Student: The target is a Vgr related protein: MNGRKLTDREIDICRSLFGDAINYSQVQVFNQKWWPFQPRNITMAPDGNLWFHPDSGLFCDSFCGSSAIMRGHFVHEMVHVWQHQSGIFLPLARHPFCRYDYKLVPGKNFASYGIEQQAEIVSHIYLLKQGLKLKNRYILKQYDGLLPFEIKKALVTG

The starting minibinder is: MTVKEKFLIYMQDLFDKLDVAENPEDVVTDEMFMKIMKFASQMDDEEVMRYMKKYEEEYLKRKKEQ

Here is the predicted structure of the unmutated complex.
Amino acid sequence: MNGRKLTDREIDICRSLFGDAINYSQVQVFNQKWWPFQPRNITMAPDGNLWFHPDSGLFCDSFCGSSAIMRGHFVHEMVHVWQHQSGIFLPLARHPFCRYDYKLVPGKNFASYGIEQQAEIVSHIYLLKQGLKLKNRYILKQYDGLLPFEIKKALVTG
Amino acid sequence: MTVKEKFLIYMQDLFDKLDVAENPEDVVTDEMFMKIMKFASQMDDEEVMRYMKKYEEEYLKRKKEQ
């Protein structure tokens, strides 16, 4: 069974953060286990696609129609897709043994944060852009210049 | 021990338990699976994929023969 493609609206969300750093046409989203022994709450991405356990409740037909929190989770998973397309092997889309919490350090490169910290940073930027407040109390300005994709600004033409 | 040797030890332990379990979900906990994947993330990805598929195929063959 083939997975579903990203919807146009899901791609729009991702482009606002990643730009063209992700090859979106290569990405499929499966509401099925990649490996028969995949635990219920573990999403896997061993091939650059997203494989949701059918009993997890995490799969959506389109994340753009879900809550801002669920869209943030989708953005988090798409960071792992980007990491895979960049040559990083990530059999798990979420790693409970990796550090998720982070402290922003002025001048620290995005790549110097851990794999899950990177995903949380991008997800948090998305949530802030949606008008939500973070538990860590960071505000959007504190993330200025951090993302390697750059939040694209409108260019003045002509 | 190397990362690969640790991975294989945990994989074998998991499948030894799966072989005697009535319900695989009782054996394959988030914690156990994540320990295996922690080592897998430090290995060659094609090799990890081959091992995961090999263990799955041999397990299914053993269960079919029961």

Tutor: The structures and effects we discuss come from a prediction model and may not reflect real binding.

Student: The first trial is p.Thr29Trp, at a binder loop residue that grazes target Pro39. Is it likely to harm binding?

Tutor: Yes, likely harmful. The model finds no convincing pose. Tryptophan may be too bulky here, though the slight original contact explains little. The starting design remains the parent sequence.

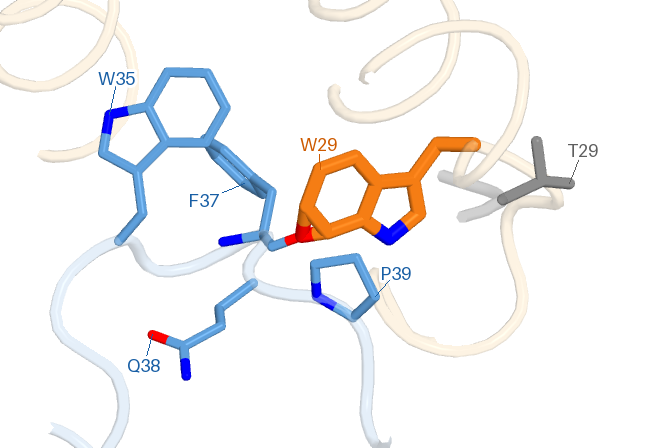
The change p.Thr29Trp near target Phe37 and Pro39, with the old side chain gray, the new one orange and target residues blue. The close-ups each come from a single predicted structure, whose polar contacts are dashed; the text counts only contacts that most of the models share.

Student: Next is p.Val28Leu/p.Phe33Asn. Loop residue Val28 touches target Phe37 and Pro39, while Phe33, in helix 2, contacts target Trp35, Pro39, Ile42, Met44 and Leu92. Which prediction fits: stronger binder, weaker binder or no change?

Tutor: Weaker binder, with no reliable placement, so both are dropped. Small, polar asparagine probably cannot cover that hydrophobic patch, but the two effects cannot be separated.

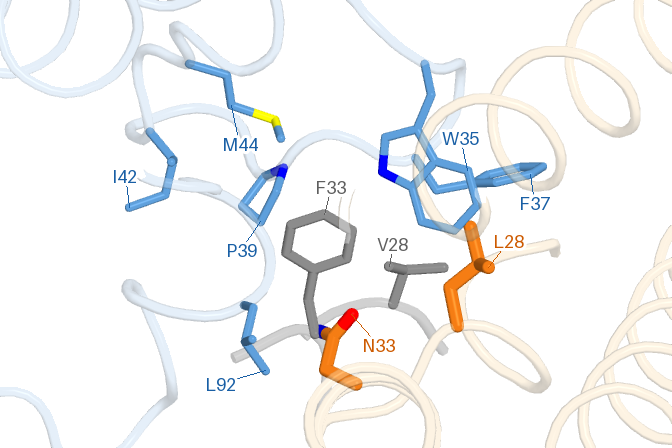
The changes p.Val28Leu/p.Phe33Asn with target Trp35, Phe37, Pro39 and Ile42.

Student: Phe15, in the binder's helix 1, rests on target Trp35 and Phe37. Tell me what p.Phe15His does to predicted affinity.

Tutor: It lowers it, and the pose becomes uncertain. Histidine keeps a ring but is smaller and more polar, probably a poorer partner for two aromatic side chains. Phe15 stays.

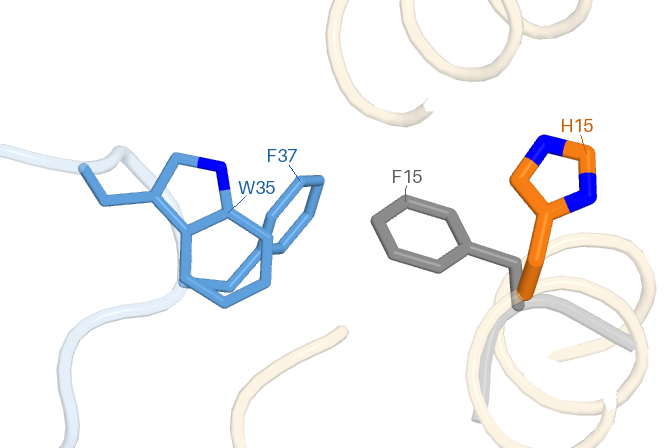
The change p.Phe15His, overlaid on the parent pose, with target Trp35 and Phe37.

Student: Summarise the expected consequence of p.Val28Arg/p.Met34Ala/p.Val48Pro. Besides Val28, it replaces helix 2's Met34, which touches target Ile42, Leu92, His95, Pro96 and Phe97, and helix 3's Val48, which touches target Phe89.

Tutor: Reduced binding is expected, with no dependable pose, and none is kept. Any could be responsible: arginine brings charge to a nonpolar contact, alanine removes packing surface, and proline can break a helix.

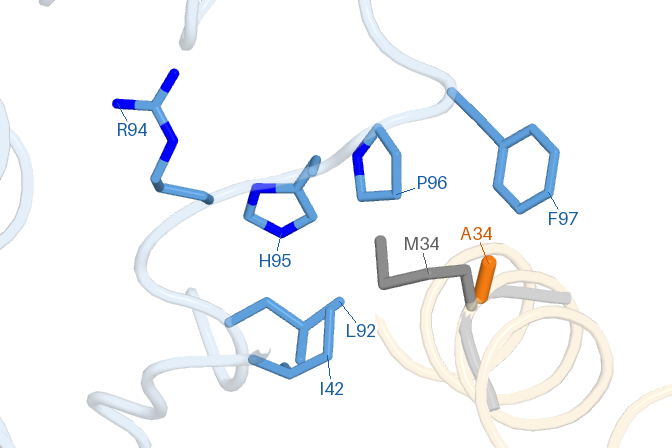
The change p.Met34Ala, overlaid on the parent pose, with target Ile42, Leu92 and Phe97.

Student: Asp45, in the binder's helix 3, lies against target Phe89. Is p.Asp45Tyr predicted to bind more strongly or more weakly than the parent sequence?

Tutor: More strongly, so it becomes the parent sequence. Tyr45 packs against target Pro46 as well as Phe89, and binder Ser41 now meets target Pro91. An aromatic ring probably suits these nonpolar neighbours better than a carboxylate does.

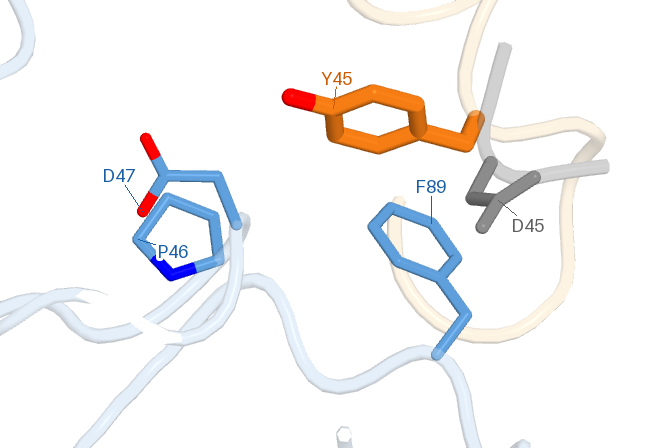
The change p.Asp45Tyr with target Pro46, Asp47 and Phe89.

Student: Binder Phe33 now touches target Trp35, Gln38, Pro39, Ile42, Met44 and Leu92. Is p.Phe33Leu likely to be harmful?

Tutor: Yes, likely very harmful, and no credible pose emerges. Leucine is hydrophobic too, so the site seems to need the ring's size and flat shape. Phe33 stays.

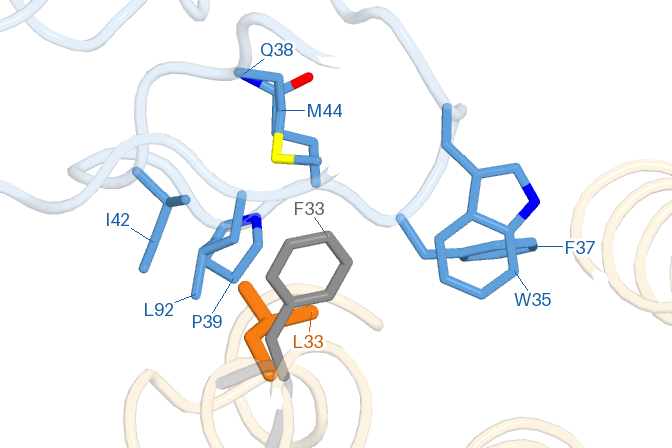
The change p.Phe33Leu, overlaid on the parent pose, with target Trp35, Pro39, Ile42 and Met44.

Student: In p.Thr29Met/p.Glu56Ile, Thr29 skims target Pro39, and helix 3's Glu56 lies on target Pro36 and Phe37. Would you sort it as predicted stronger, weaker or unchanged?

Tutor: Much weaker, without a trustworthy pose, so both are discarded. Methionine may crowd the loop, or branched isoleucine may fit poorly in the helix; the contacts don't settle it.

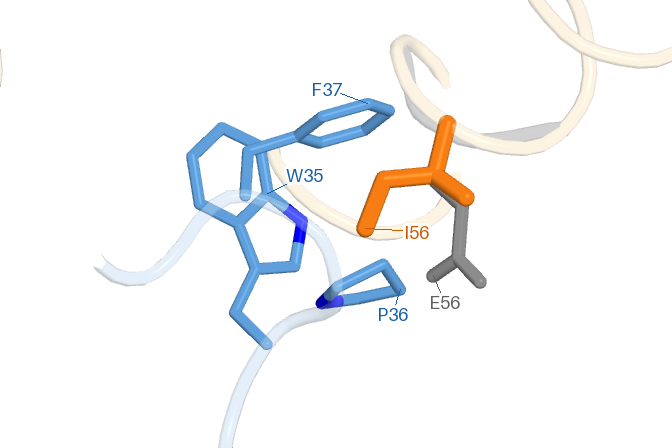
The change p.Glu56Ile, overlaid on the parent pose, with target Trp35, Pro36 and Phe37.

Student: In this parent sequence, Met34 contacts target Ile42 and Leu92. What does p.Met34Tyr do to computed affinity?

Tutor: It raises it, and the change is carried forward. Tyr34 keeps both contacts and adds target Pro96. Aromatic rings often stack well on proline, which may explain the gain.

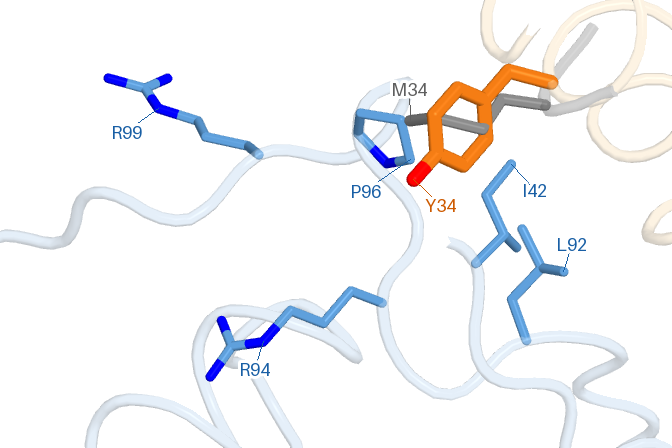
The change p.Met34Tyr with target Ile42, Leu92 and Pro96.

Student: Summarise the prediction for p.Phe15Ile/p.Lys38Glu. Phe15 sits on target Trp35 and Phe37, and Lys38, in helix 2, on target Phe97.

Tutor: Sharply reduced binding is predicted, so neither is kept. Glu38 still reaches target Phe97, but Ile15 makes no lasting contact, and binder Glu56 loses target Phe37. As with histidine, losing the phenylalanine is a plausible cause, though the charge reversal may contribute.

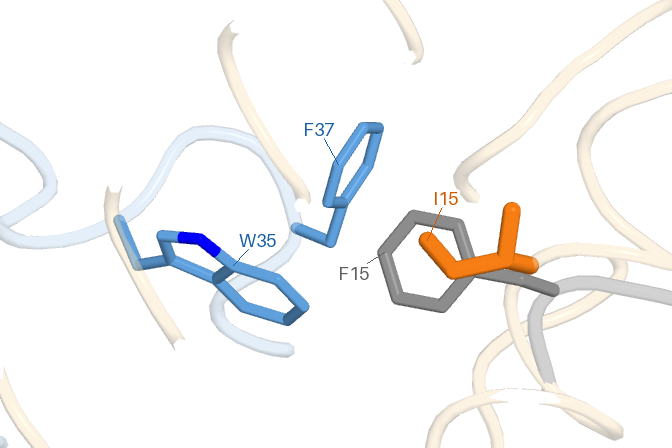
The change p.Phe15Ile with target Trp35 and Phe37.

Student: Helix 1's Met11 touches target Trp35, while loop residue Glu25 has no stable contact at present. Is p.Met11Glu/p.Glu25Tyr modelled as stronger or weaker than the parent sequence?

Tutor: Far weaker. The binder cannot be placed with confidence, and both are dropped. A charge beside the target's tryptophan may be costly, but tyrosine's part is unknown.

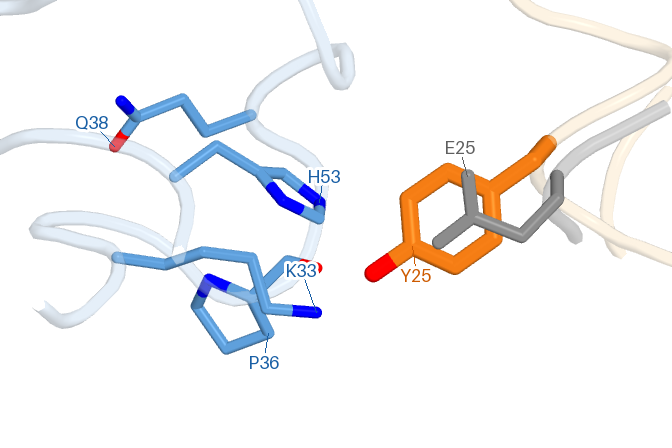
The change p.Glu25Tyr, overlaid on the parent pose, with target Lys33, Pro36, Gln38 and His53.

Student: Is p.Phe33Lys/p.Tyr34Ile likely to hurt binding? Phe33 covers target Trp35, Gln38, Pro39, Ile42 and Met44, and Tyr34 covers target Ile42, Leu92 and Pro96.

Tutor: Yes, probably severely, and no clear pose results. Two rings disappear and a charge enters a largely hydrophobic patch. The leucine result suggests losing Phe33 could be enough. Both rings stay.

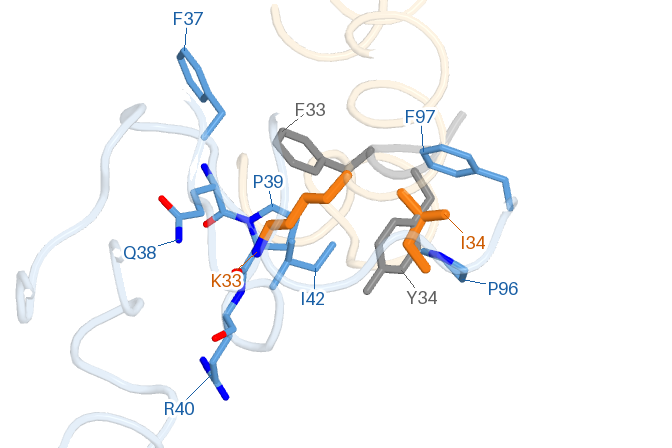
The changes p.Phe33Lys/p.Tyr34Ile, overlaid on the parent pose, with target Pro39, Ile42 and Pro96.

Student: Ala40, in the binder's helix 2, just brushes target Phe89. Sort p.Ala40Phe by prediction: stronger, weaker or no change.

Tutor: Much weaker, so it is set aside. Phe40 and binder Ile36 meet target Trp35, while binder Met11, Leu14 and Phe15 all lose it. Binder Phe33 gains target Phe37, and binder Glu25 forms a salt bridge with target Lys33. In this sequence, the new ring seems to displace helix 1 from the tryptophan, at a cost those gains don't repay.

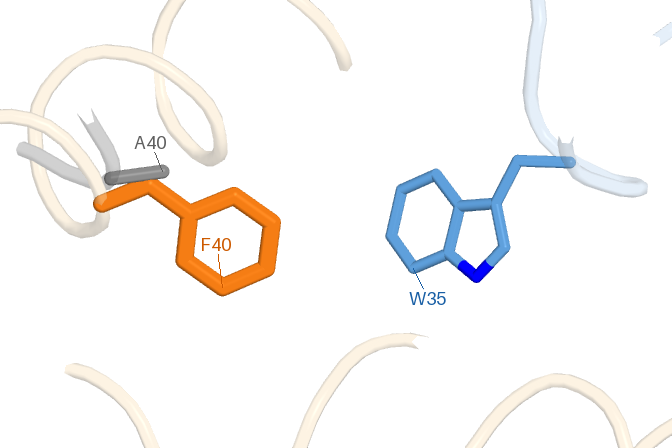
The change p.Ala40Phe with target Trp35.

Student: Tell me what p.Ser41Met/p.Glu56Ser/p.Glu58Asp does to expected affinity. Helix 2's Ser41 touches target Pro91. In helix 3, Glu56 touches target Pro36 and Phe37, and Glu58 has no regular partner.

Tutor: Expected affinity rises, and all three enter the parent sequence. Met41 spans target Pro91, His95 and Phe97, Ser56 adds target Trp35 to its contacts, and binder Tyr34 gains target Phe97. Asp58 stays out of contact. Methionine's reach and serine's compactness may both help, but neither is tested alone.

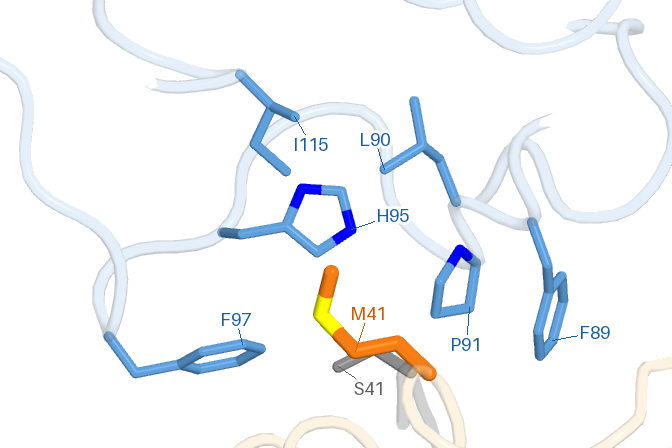
The change p.Ser41Met with target Pro91, His95 and Phe97.

Student: Leu18, in the binder's helix 1, leans on target Phe37. Summarise the modelled consequence of p.Leu18Met.

Tutor: Essentially unaltered binding in the model, so Leu18 stays. Met18 holds the same contact, binder Leu60 gains target Phe37, and binder Met11 loses target Trp35. Either medium-sized hydrophobic side chain seems to serve.

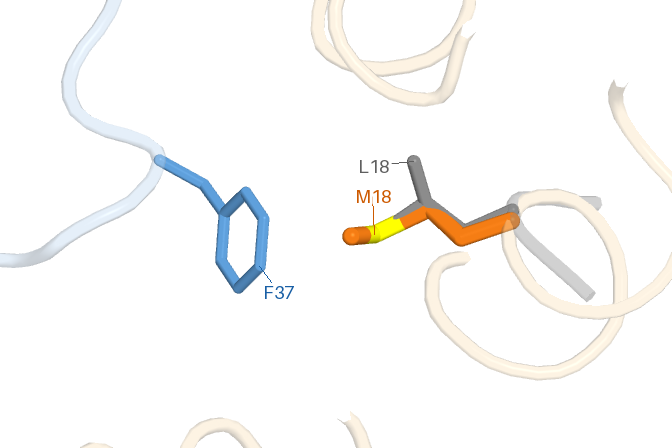
The change p.Leu18Met with target Phe37.

Student: Is p.Ala40Phe/p.Met49Val predicted to be stronger or weaker than the parent sequence? Ala40 is only lightly touching target Phe89, and helix 3's Met49 rests on target Trp34.

Tutor: Stronger, and both are kept. This time Phe40 packs on target Pro91, while Val49 retains target Trp34. Binder Phe33, Ile36 and Met37 gain target Gln38, Trp35 and Met44 respectively; binder Met11, Met41 and Val48 lose target Trp35, Pro91 and Phe89. The smaller valine may make room for the ring, but the parent sequence also has three changes it lacked before, so the reversal has no proven cause.

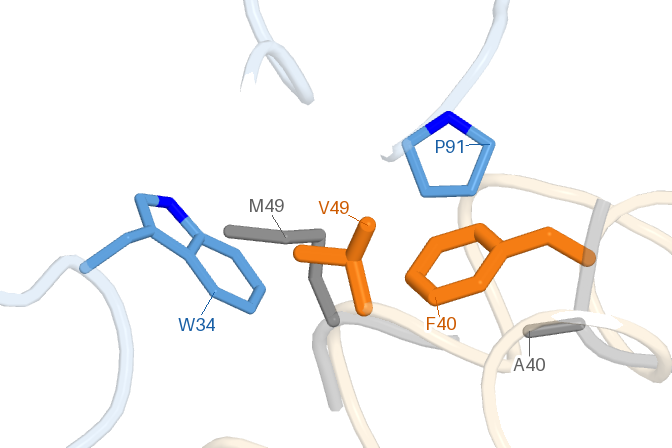
The changes p.Ala40Phe/p.Met49Val with target Trp34 and Pro91.

Student: Leu60, in the binder's helix 3, makes marginal contact with target Pro36. Is p.Leu60Phe likely to be harmful?

Tutor: Yes, likely very harmful, so Leu60 stays. The binder shifts, with Phe60 against target Met1, Trp34 and Trp51. Binder Met11 and Leu14 gain target Phe37, but binder Phe15, Pro24 and Phe33 lose target Trp35, Phe37 and Gln38 respectively. Binder Glu25 also nears the like-charged target Asp55. The ring may favor a competing patch at the expense of the wider interface.

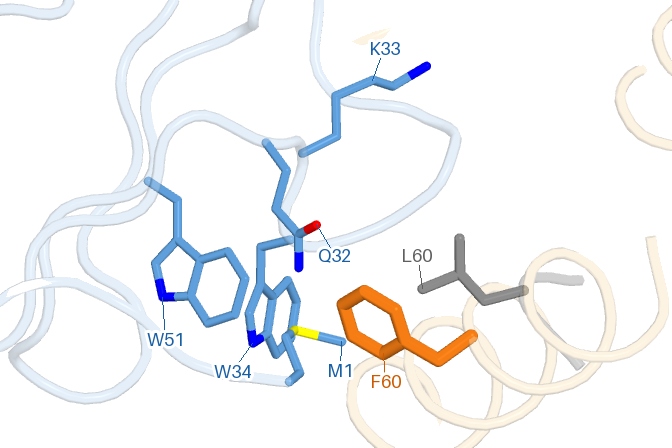
The change p.Leu60Phe, with the old binder overlaid on the new pose, near target Met1, Trp34 and Trp51.

Student: Tyr59, in the same helix, contacts target Phe37. Does p.Tyr59Leu belong under predicted stronger, weaker or no change?

Tutor: No real change, and Tyr59 stays. Leu59 keeps the contact, while binder Tyr45 gains target Pro91 and binder Ser56 gains target Phe37. Nonpolar bulk seems sufficient here, without a ring.

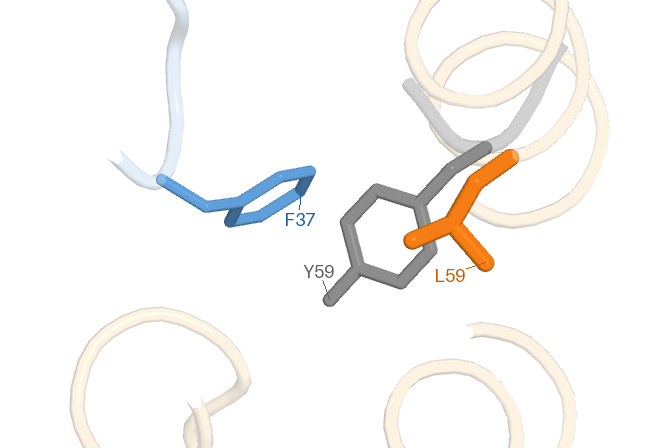
The change p.Tyr59Leu with target Phe37.

Student: What does p.Lys38Tyr/p.Tyr45Arg do to predicted affinity? Lys38 lies on target Phe97. Tyr45 now packs against target Pro46, Phe89 and Leu90, and hydrogen-bonds to the backbones of Pro46 and Leu90.

Tutor: It lowers it greatly, so both are dropped. Tyr38 keeps target Phe97, but Arg45 retains only target Phe89. The pose moves: binder Leu14 and Met32 gain target Phe37 as binder Pro24 loses it, and binder Phe40 takes target Trp35 as binder Phe15 and Phe33 lose it. Losing Tyr45's packing and hydrogen bonds is a plausible cause, though Tyr38 may share the blame.

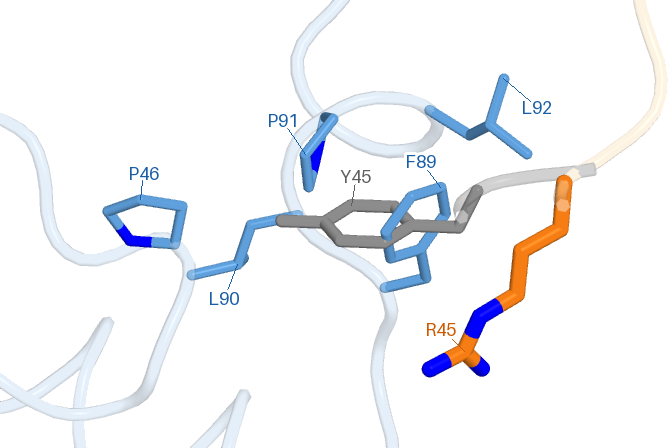
The change p.Tyr45Arg with target Pro46, Phe89 and Leu90.

Student: Which design comes out best?

Tutor: The one carrying p.Met34Tyr/p.Ala40Phe/p.Ser41Met/p.Asp45Tyr/p.Met49Val/p.Glu56Ser/p.Glu58Asp. It is predicted to bind far better than the start, with a confidently modelled interface.

Its sequence is: MTVKEKFLIYMQDLFDKLDVAENPEDVVTDEMFYKIMKFFMQMDYEEVVRYMKKYSEDYLKRKKEQ

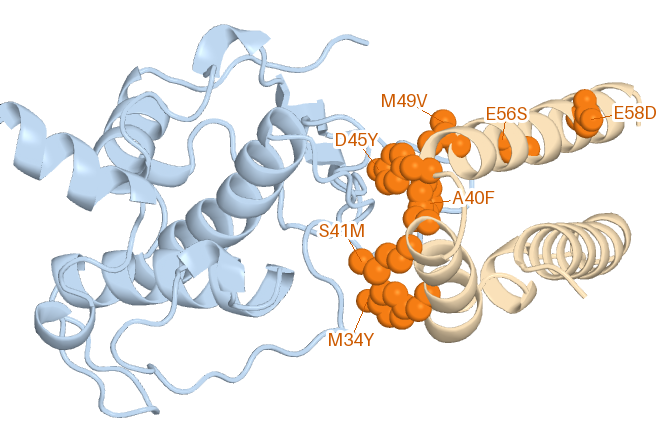
The final complex, with the target pale blue, the binder pale orange and side chains that differ from the start as orange spheres.

Student: What does this target want from a binder?

Tutor: The predictions favor broad hydrophobic packing on its loops. Around target Trp35 and Phe37, they favor phenylalanine at binder position 15, and another at 33 that extends to target Pro39, Ile42 and Met44. Nearby binder positions 18 and 59 tolerate other nonpolar side chains. Binder Val49 and Met52 cover target Trp34, while Met52's backbone and the small Ser56 hydrogen-bond to target Trp35.

Along the target loop from Phe89 to Cys98, they favor tyrosine at binder position 34 and at 45, where it offers both a ring and hydrogen bonds to the target backbone. Binder Met41 and Phe40 add nonpolar cover there, though both arrive with other changes, and Phe40 depends on its sequence context.

The predictions argue against smaller or more polar replacements at binder positions 15 and 33, large rings at 29 and 60 and, less certainly, new charges on hydrophobic contacts. Added bulk is favored where it extends the interface without displacing the contacts already there.